# An antibody interface on a GreA/GreB C-terminal domain

The target is a transcription elongation factor GreA/GreB C-terminal domain-containing protein from Candidatus Buchananbacteria.

Target sequence: MFNKSNKINIGDKVLVVVNGEAQELEIVDSPVGDPKKSKISFLTPLAQAILGKGYPSRVTVKLPNGNNLECQLIKPILT

Starting antibody Fv: VH: EVQLVQSGPELKKPGASVKVSCKASGYTFTDDPMNWVRQAPGQGLEWMGWINTDTGKPTYADDFKGRFVFSLDTSVSTAYLQISSLKAEDTAVYYCERDVPYSNWGQGTLVTVSS VL: DIQVTQSPSSLSASVGDRVTITCITSTDGIWGVNWYQQKPGKVPKLLISGTSVLQPGVPSRFSGSGSGTDFTLTISSLQPEDVATYYCLQKSKRIDTFGQGTKVEIK

Here is the predicted structure of the unmutated complex.
Amino acid sequence: MFNKSNKINIGDKVLVVVNGEAQELEIVDSPVGDPKKSKISFLTPLAQAILGKGYPSRVTVKLPNGNNLECQLIKPILT
Amino acid sequence: EVQLVQSGPELKKPGASVKVSCKASGYTFTDDPMNWVRQAPGQGLEWMGWINTDTGKPTYADDFKGRFVFSLDTSVSTAYLQISSLKAEDTAVYYCERDVPYSNWGQGTLVTVSS
Amino acid sequence: DIQVTQSPSSLSASVGDRVTITCITSTDGIWGVNWYQQKPGKVPKLLISGTSVLQPGVPSRFSGSGSGTDFTLTISSLQPEDVATYYCLQKSKRIDTFGQGTKVEIK
């Protein structure tokens, strides 16, 4: 039985494309991220939209101002 | 208790150089980036850039590429800002700031450039 | 380059008033903004990080909200000690950018 548990969880490092730019992000269990260390808070709209998603996938993040942020989940970053 | 203690005020003539120090205590210096922020008299805050305190790699905002140099001495938990070829418009208070999530500020260093 | 525009540039309000300051960024970011308070003659103080997270010791009348390019700092009931200039800072992985500031006064 092959078990694919490739869903994004808190603590994962991921490669995504946002605004046409590839970025490595670590999703952290903190209300405040640390951009200079590529750590995004689990509470941000982006993190909330990608938690629980698999690879590869495309996620549309709906922002409060009515705009959308497009995110492509490419692959996990293995450590 | 976290403290960032900056060097004292400087009075310089145009064309000179200055080196501002920012000594950190109360935390592991290499864990958090150090920002530099400028405020000219009566003006708003300007973000100058940051230095990665683990690698020593600086990053500068566009207006601060050139005469402004960030550096470190990790053996004494100190960040430095050096400004060369000083101009009158460099007159300002210069702050160091430990980057978020903690945001500790130095007390500021007034650099006055006057002929 | 990122541009950050605060609105209004200054305001005058009465004690107890609700005050709203807006921060508009030129590009959508995923990192949000910080809000700083600077009282005359003092060093800046972080009030809110991650768009909405109050720093320890900051009164609960301060709140932050927004995402994308539109962010708001709200003071629910203005107090005399809130006279200051307020700055938003757009966070990013490489370059952060301050807004021009909003001066708040009591009339």
């Amino acid at each position: 039985m092959f078990n694919k548990s490739n869903k994004i969880n808190i603590g994962d490092k991921v490669l995504v494309v946002v605004n046409g730019e590839a970025q490595e992000l670590e999703i952290v269990d903190s209300p405040v991220g640390d951009p200079k260390k590529s750590k995004i808070s689990f509470l941000t709209p982006l993190a909330q939209a990608i938690l629980g998603k698999g690879y590869p996938s495309r996620v549309t993040v709906k922002l409060p101002n009515g705009n959308n942020l497009e995110c492509q989940l490419i692959k996990p970053i293995l450590t | 208790e976290v403290q960032l203690v900056q060097s004292g005020p400087e009075l310089k003539k145009p064309g000179a150089s200055v080196k501002v120090s920012c000594k950190a205590s109360g935390y592991t210096f290499t864990d958090d980036p150090m920002n530099w922020v400028r405020q000219a008299p009566g003006q708003g805050l300007e973000w100058m850039g940051w230095i990665n305190t683990d690698t020593g790699k600086p990053t500068y905002a566009d207006d601060f590429k050139g005469r402004f140099v960030f550096s470190l001495d990790t053996s004494v938990s100190t960040a430095y800002l050096q400004i060369s070829s000083l101009k009158a418009e460099d007159t300002a208070v210069y702050y160091c700031e430990r980057d978020v999530p903690y945001s500790n500020w130095g007390q500021g260093t007034l650099v006055t450039v006057s002929s | 380059d990122i541009q950050v525009t605060q609105s209004p540039s200054s305001l005058s309000a009465s004690v107890g008033d609700r005050v709203t300051i807006t921060c508009i960024t030129s590009t959508d970011g995923i990192w949000g903004v910080n809000w700083y308070q600077q009282k005359p003659g003092k060093v800046p103080k972080l009030l809110i990080s991650g768009t909405s997270v109050l720093q320890p010791g900051v009164p609960s009348r301060f709140s932050g909200s927004g995402s994308g390019t539109d962010f708001t700092l709200t003071i629910s009931s203005l107090q005399p000690e809130d006279v200051a200039t307020y700055y938003c800072l757009q966070k990013s992985k490489r370059i952060d950018t301050f807004g021009q500031g909003t001066k708040v006064e009591i009339k």

The site centres on the target's loop from Pro31 to Ser38, which combines nonpolar residues with charged Asp34, Lys36 and Lys37. Nearby lie the strand residues Leu25, Ile40, Leu63 and Leu69. Antibody residues are labelled heavy or light, all others belong to the target, and numbering is sequential along each chain. All structures and binding effects here are computed, with no experimental measurement behind them.

## The charged loop and its flanks

The first variant combines heavy P33L and D99Q with light S92R and K93R, and is predicted to impair binding. Originally, heavy Pro33 rests against Lys36, heavy Asp99 lies near Asp34, light Ser92 makes a backbone hydrogen bond to Lys36, and light Lys93 bonds to Glu24 and Ser38. No reliable pose emerges; arginines may be unwelcome beside the positive Lys36.

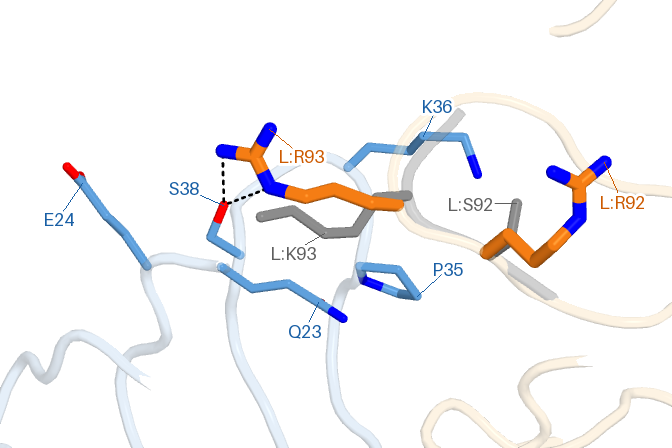
Light K93R and S92R near Glu24, Lys36 and Ser38, with old side chains gray, new ones orange and target residues blue. Only one of the repeated predictions is pictured each time, with dashes for its possible hydrogen bonds; the text counts only contacts that most of the models share.

Heavy D32E with light W31F underperforms badly in silico, and its placement is uncertain. Heavy Asp32 normally forms a salt bridge with Lys37, while light Trp31 spans Leu25, Pro35, Ser38, Lys39 and Ile40. Both substitutions look conservative, but glutamate reaches farther and phenylalanine covers less surface.

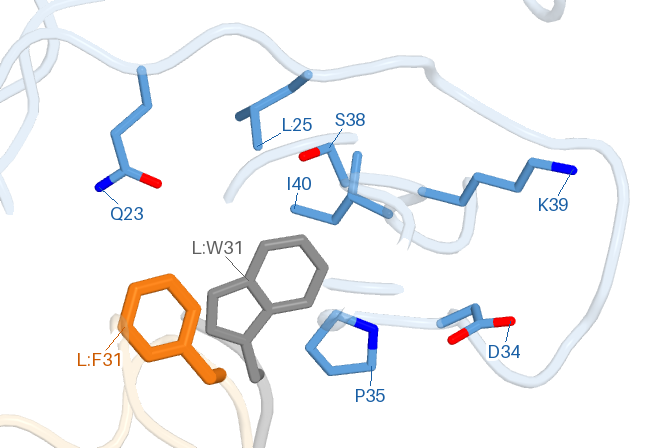
Light W31F, overlaid on the earlier pose, among Leu25, Pro35 and Ile40.

A large predicted loss of binding follows heavy D32N with light I30P, S49G and V53W. Asparagine cannot keep the Lys37 salt bridge. The light substitutions also disturb Ile30 against Leu46, Ser49 against Val32, and Val53 against Pro31 and Val32. Without a dependable pose, the causes cannot be separated.

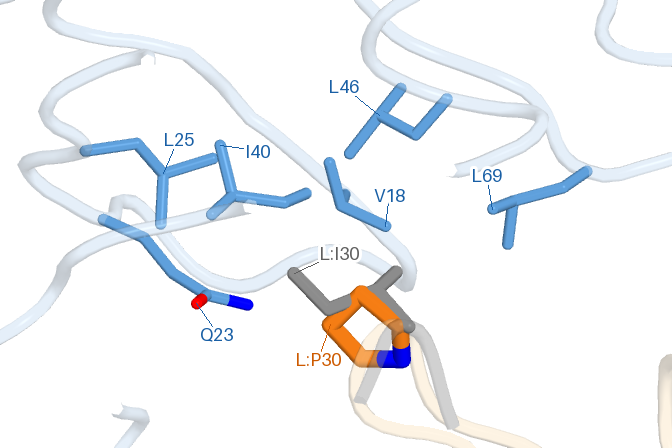
Light I30P, overlaid on the earlier pose, near Leu25 and Leu46.

Pairing heavy D32N with heavy D99E is predicted to impair binding severely. Both original aspartates sit near the negative Asp34, but neutralizing one sacrifices the Lys37 salt bridge, and lengthening the other retains its charge. The complex is too uncertain to read.

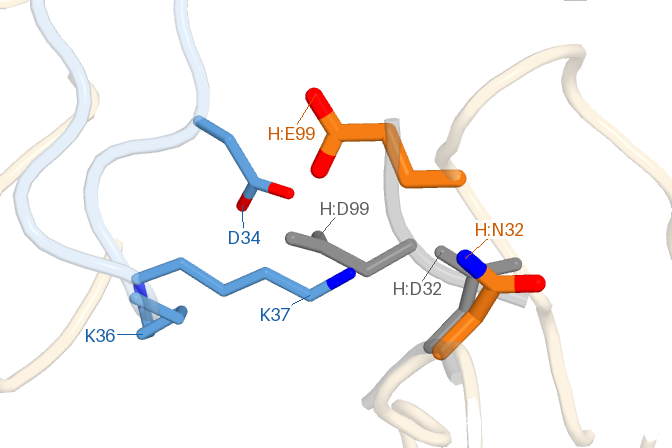
Heavy D99E and D32N, overlaid on the earlier pose, beside Asp34, Lys36 and Lys37.

## The leucine patch and the loop's surroundings

Heavy V100N with light D28F outperforms the starting antibody in silico. Light Asp28 offered a backbone hydrogen bond to Asn19; phenylalanine lays its ring on Leu63 and Leu69. Heavy position 100 merely shifts from grazing Asp34 to grazing Val32 and Gly33, so the new hydrophobic contact is the likelier explanation. Heavy Asp32 no longer sits close to Asp34, and heavy Pro33 and light Lys93 lose some packing. This becomes the working design.

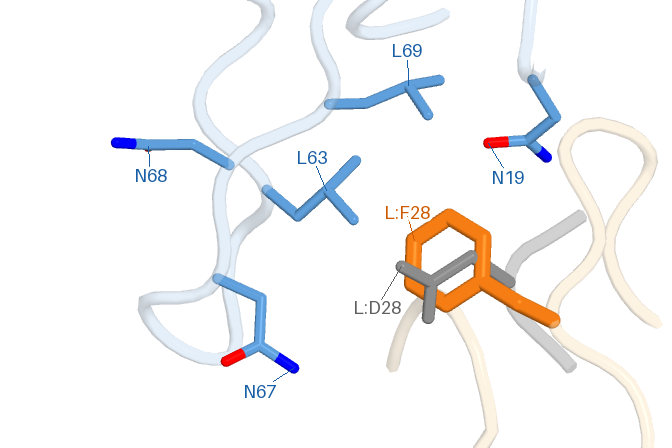
Light D28F beside Asn19, Leu63 and Leu69.

Light S49V with light D96M is predicted to weaken binding sharply, and yields no trustworthy pose. Methionine cannot replace light Asp96's salt bridge with Lys36, and branched valine may fit poorly where serine meets Val32.

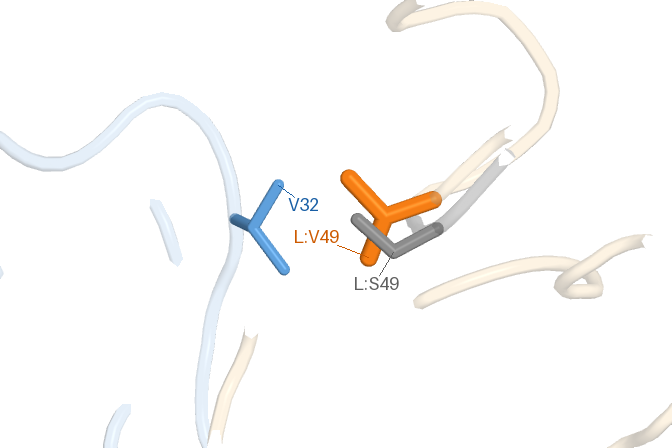
Light S49V, overlaid on the earlier pose, next to Val32.

Heavy D99N with light W31M and R94D underperforms in silico, and the antibody docks differently. Light Met31 lies against Pro56, Ser57 and Gln72, light position 94 brushes Arg58 instead of Lys36, and heavy Asn99 has no lasting contact. Losing the broad tryptophan ring plausibly unseats the original pose.

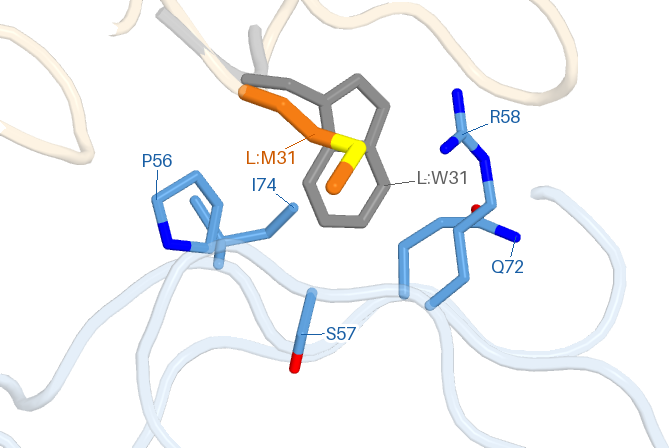
Light W31M near Pro56, Ser57 and Gln72, with the old binder overlaid on the new pose.

For heavy N100Q with light S92I, predicted binding falls steeply. Heavy Asn100 only skims Val32 and Gly33, and light Ser92 bonds to Lys36 through backbone. These contacts do not explain the loss, and the variant has no clear pose.

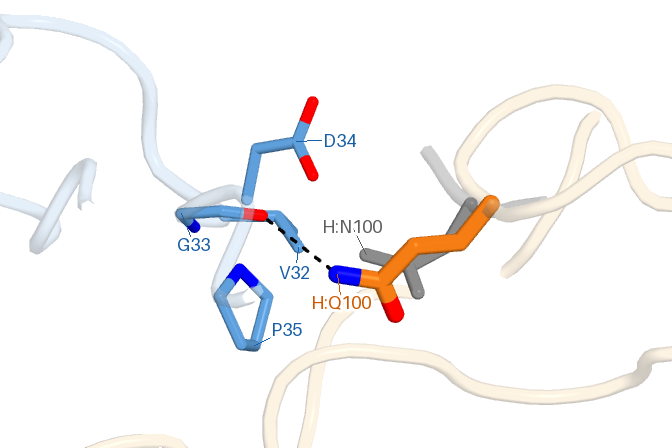
Heavy N100Q near Val32, Gly33 and Asp34.

## The light-chain loops around Pro35 and Ser38

Light F28S, G50S, S92D and K93Y together underperform by a wide margin in silico, with no settled pose. Serine gives up the ring covering Leu63 and Leu69, light position 50 gains a side chain beside Val32, and bulky tyrosine replaces the lysine bonded to Ser38.

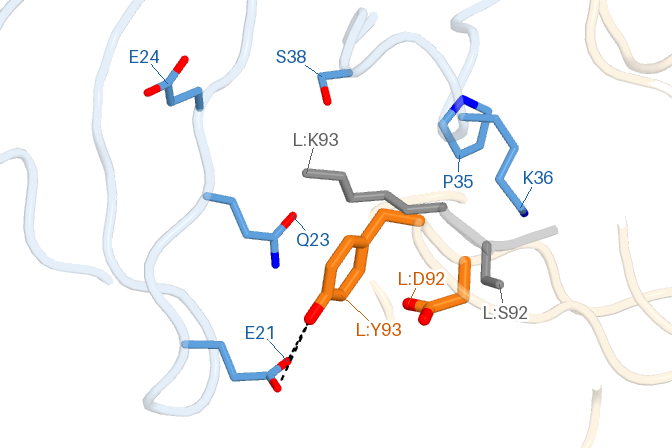
Light K93Y and S92D near Glu24, Lys36 and Ser38.

Light Q55L, S92D and K93Q are predicted to improve binding and enter the working design. Light Gln93 keeps the Ser38 hydrogen bond and restores one to the Glu24 backbone. Light Asp92 preserves the backbone bond to Lys36, while light position 55 has no persistent contact before or after. Heavy Pro33 returns to Lys36, heavy Pro101 meets Val32, and heavy Asp32 approaches Asp34 again. Less positive charge near Lys36 may help, although S92D also appears in the preceding variant and evidently is no guarantee.

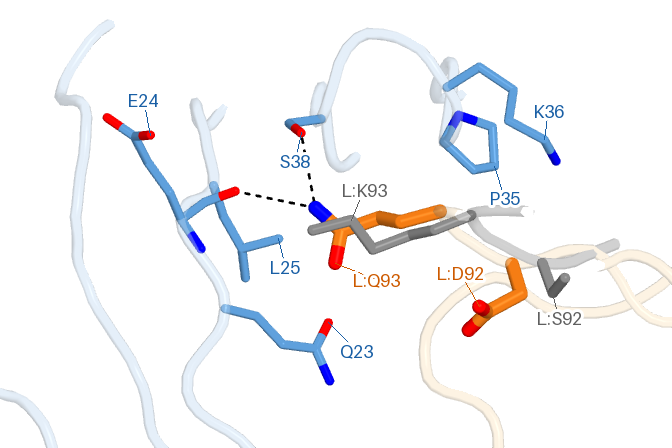
Light K93Q and S92D beside Glu24, Lys36 and Ser38.

Heavy D32L with light G50P is predicted to impair binding greatly, leaving the pose unresolved. Leucine removes the Lys37 salt bridge, and proline constrains a formerly flexible backbone beside Val32.

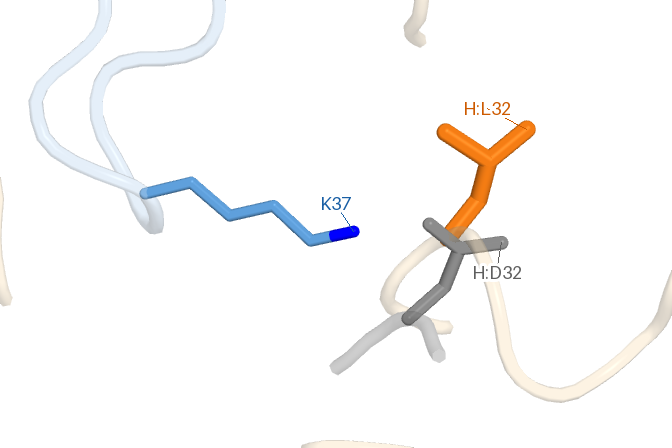
Heavy D32L next to Lys37.

Heavy M34I with light G29V, G32H and D92N outperforms in silico, giving a new working design. Light His32 settles against Gly33 and Pro35, where glycine made no steady contact, and light Asn92 retains the Lys36 backbone bond. Heavy position 34 and light position 29 still make no regular contact. The histidine plausibly offsets three lost interactions: heavy Pro33 with Lys36, light Phe28's backbone bond with Asn19, and light Ile30 with Leu25.

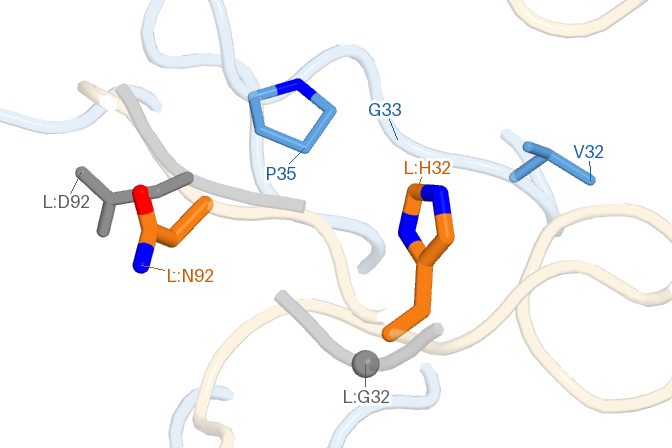
Light D92N and G32H, shown with Val32, Gly33 and Pro35.

## Packing from Val32 to Leu69

Heavy P101Q with light W31P, S49A and R94Q underperforms markedly in silico. No credible pose is found. Proline cannot cover the surface that light Trp31 does, and two partners of Val32, heavy Pro101 and light Ser49, change at once. Light Arg94 had only brushed Lys36.

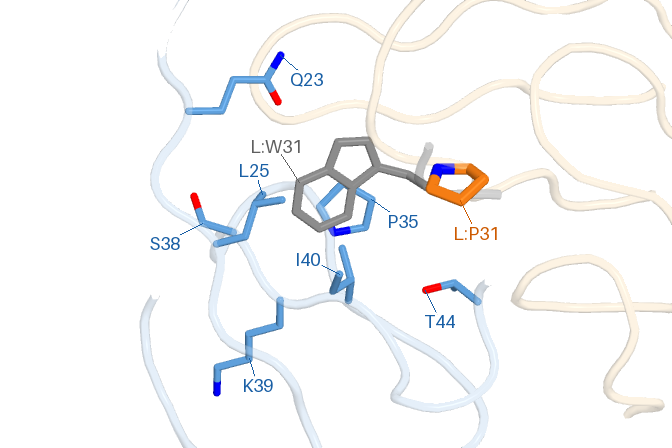
Light W31P among Leu25, Pro35, Lys39 and Ile40.

Light F28W, K91H and N92M are predicted to impair binding. Tryptophan covers the same two leucines, light His91 still meets Pro35 without lysine's like-charge approach to Lys36, and light Met92 keeps the backbone bond. The contacts offer no clear explanation.

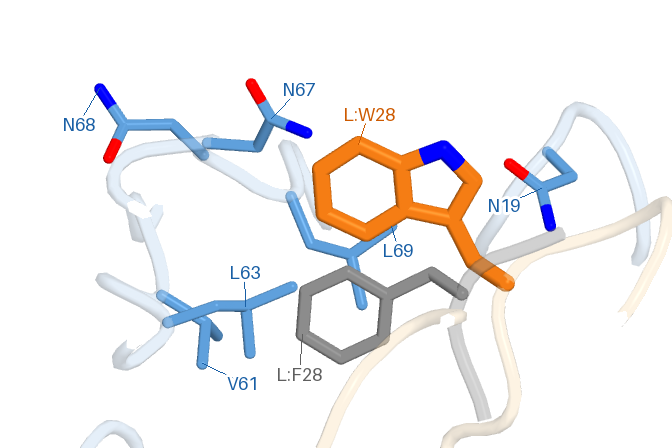
Light F28W near Val61, Leu63 and Leu69.

Heavy D99N with light S49Q, K91A and Q93I falls far behind in silico. Heavy Asn99 trades proximity to Asp34 for packing on Lys36, and light Gln49 still meets Val32. However, light Ala91 hardly reaches Pro35, light Ile93 touches Ser38 but loses both hydrogen bonds, and heavy Pro101 leaves Val32. These losses probably outweigh any relief of charge repulsion.

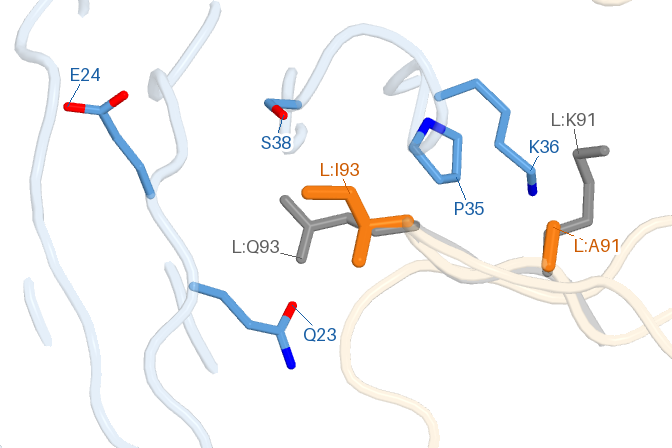
Light Q93I and K91A near Glu24, Pro35 and Ser38.

Light F28W with G50A brings a large drop in predicted binding. Tryptophan adds Val61 to the two leucines, alanine presses on Val32 where glycine skimmed it, and light Ile30 gains Val18. Extra contacts need not mean a better fit; crowding is possible but unproven.

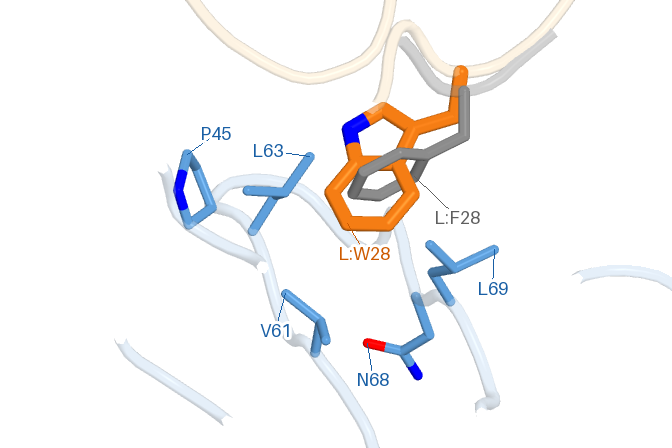
Light F28W beside Val61, Leu63 and Leu69.

## What the predictions favor

The best design carries heavy M34I and V100N with light D28F, G29V, G32H, Q55L, S92N and K93Q. It far outperforms the start in silico, with a confidently modelled interface.

Final sequence: VH: EVQLVQSGPELKKPGASVKVSCKASGYTFTDDPINWVRQAPGQGLEWMGWINTDTGKPTYADDFKGRFVFSLDTSVSTAYLQISSLKAEDTAVYYCERDNPYSNWGQGTLVTVSS VL: DIQVTQSPSSLSASVGDRVTITCITSTFVIWHVNWYQQKPGKVPKLLISGTSVLLPGVPSRFSGSGSGTDFTLTISSLQPEDVATYYCLQKNQRIDTFGQGTKVEIK

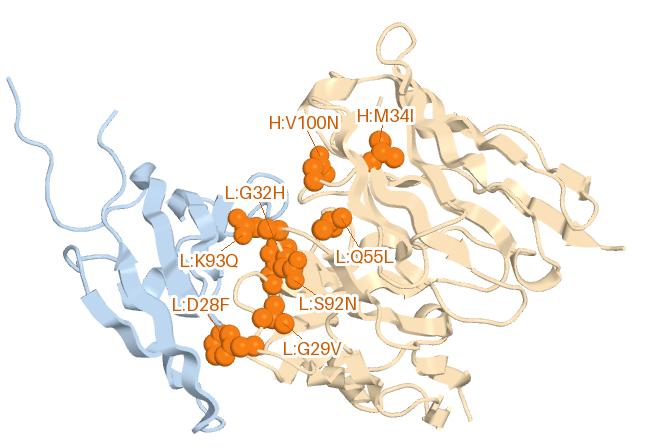
The final complex, with the target pale blue, the binder pale orange and side chains that differ from the start as orange spheres.

Because substitutions always come in groups, individual preferences are inferences. The predictions favor three light-chain rings: Trp31 across Leu25, Pro35 and Ile40; Phe28 on Leu63 and Leu69; and His32 against Gly33 and Pro35. They favor aspartates at heavy 32 and light 96, paired with Lys37 and Lys36 respectively. Light Gln93 supplies neutral hydrogen bonding to Glu24 and Ser38, while light position 92 bonds through its backbone with several different side chains.

Around Val32, the predictions favor keeping light Ser49 and Gly50 small and retaining heavy Pro101. They discourage shrinking light Trp31, enlarging light Phe28 and breaking either salt bridge. Even apparent charge conflicts deserve caution, since every variant replacing heavy Asp99 or light Lys91 underperforms in silico.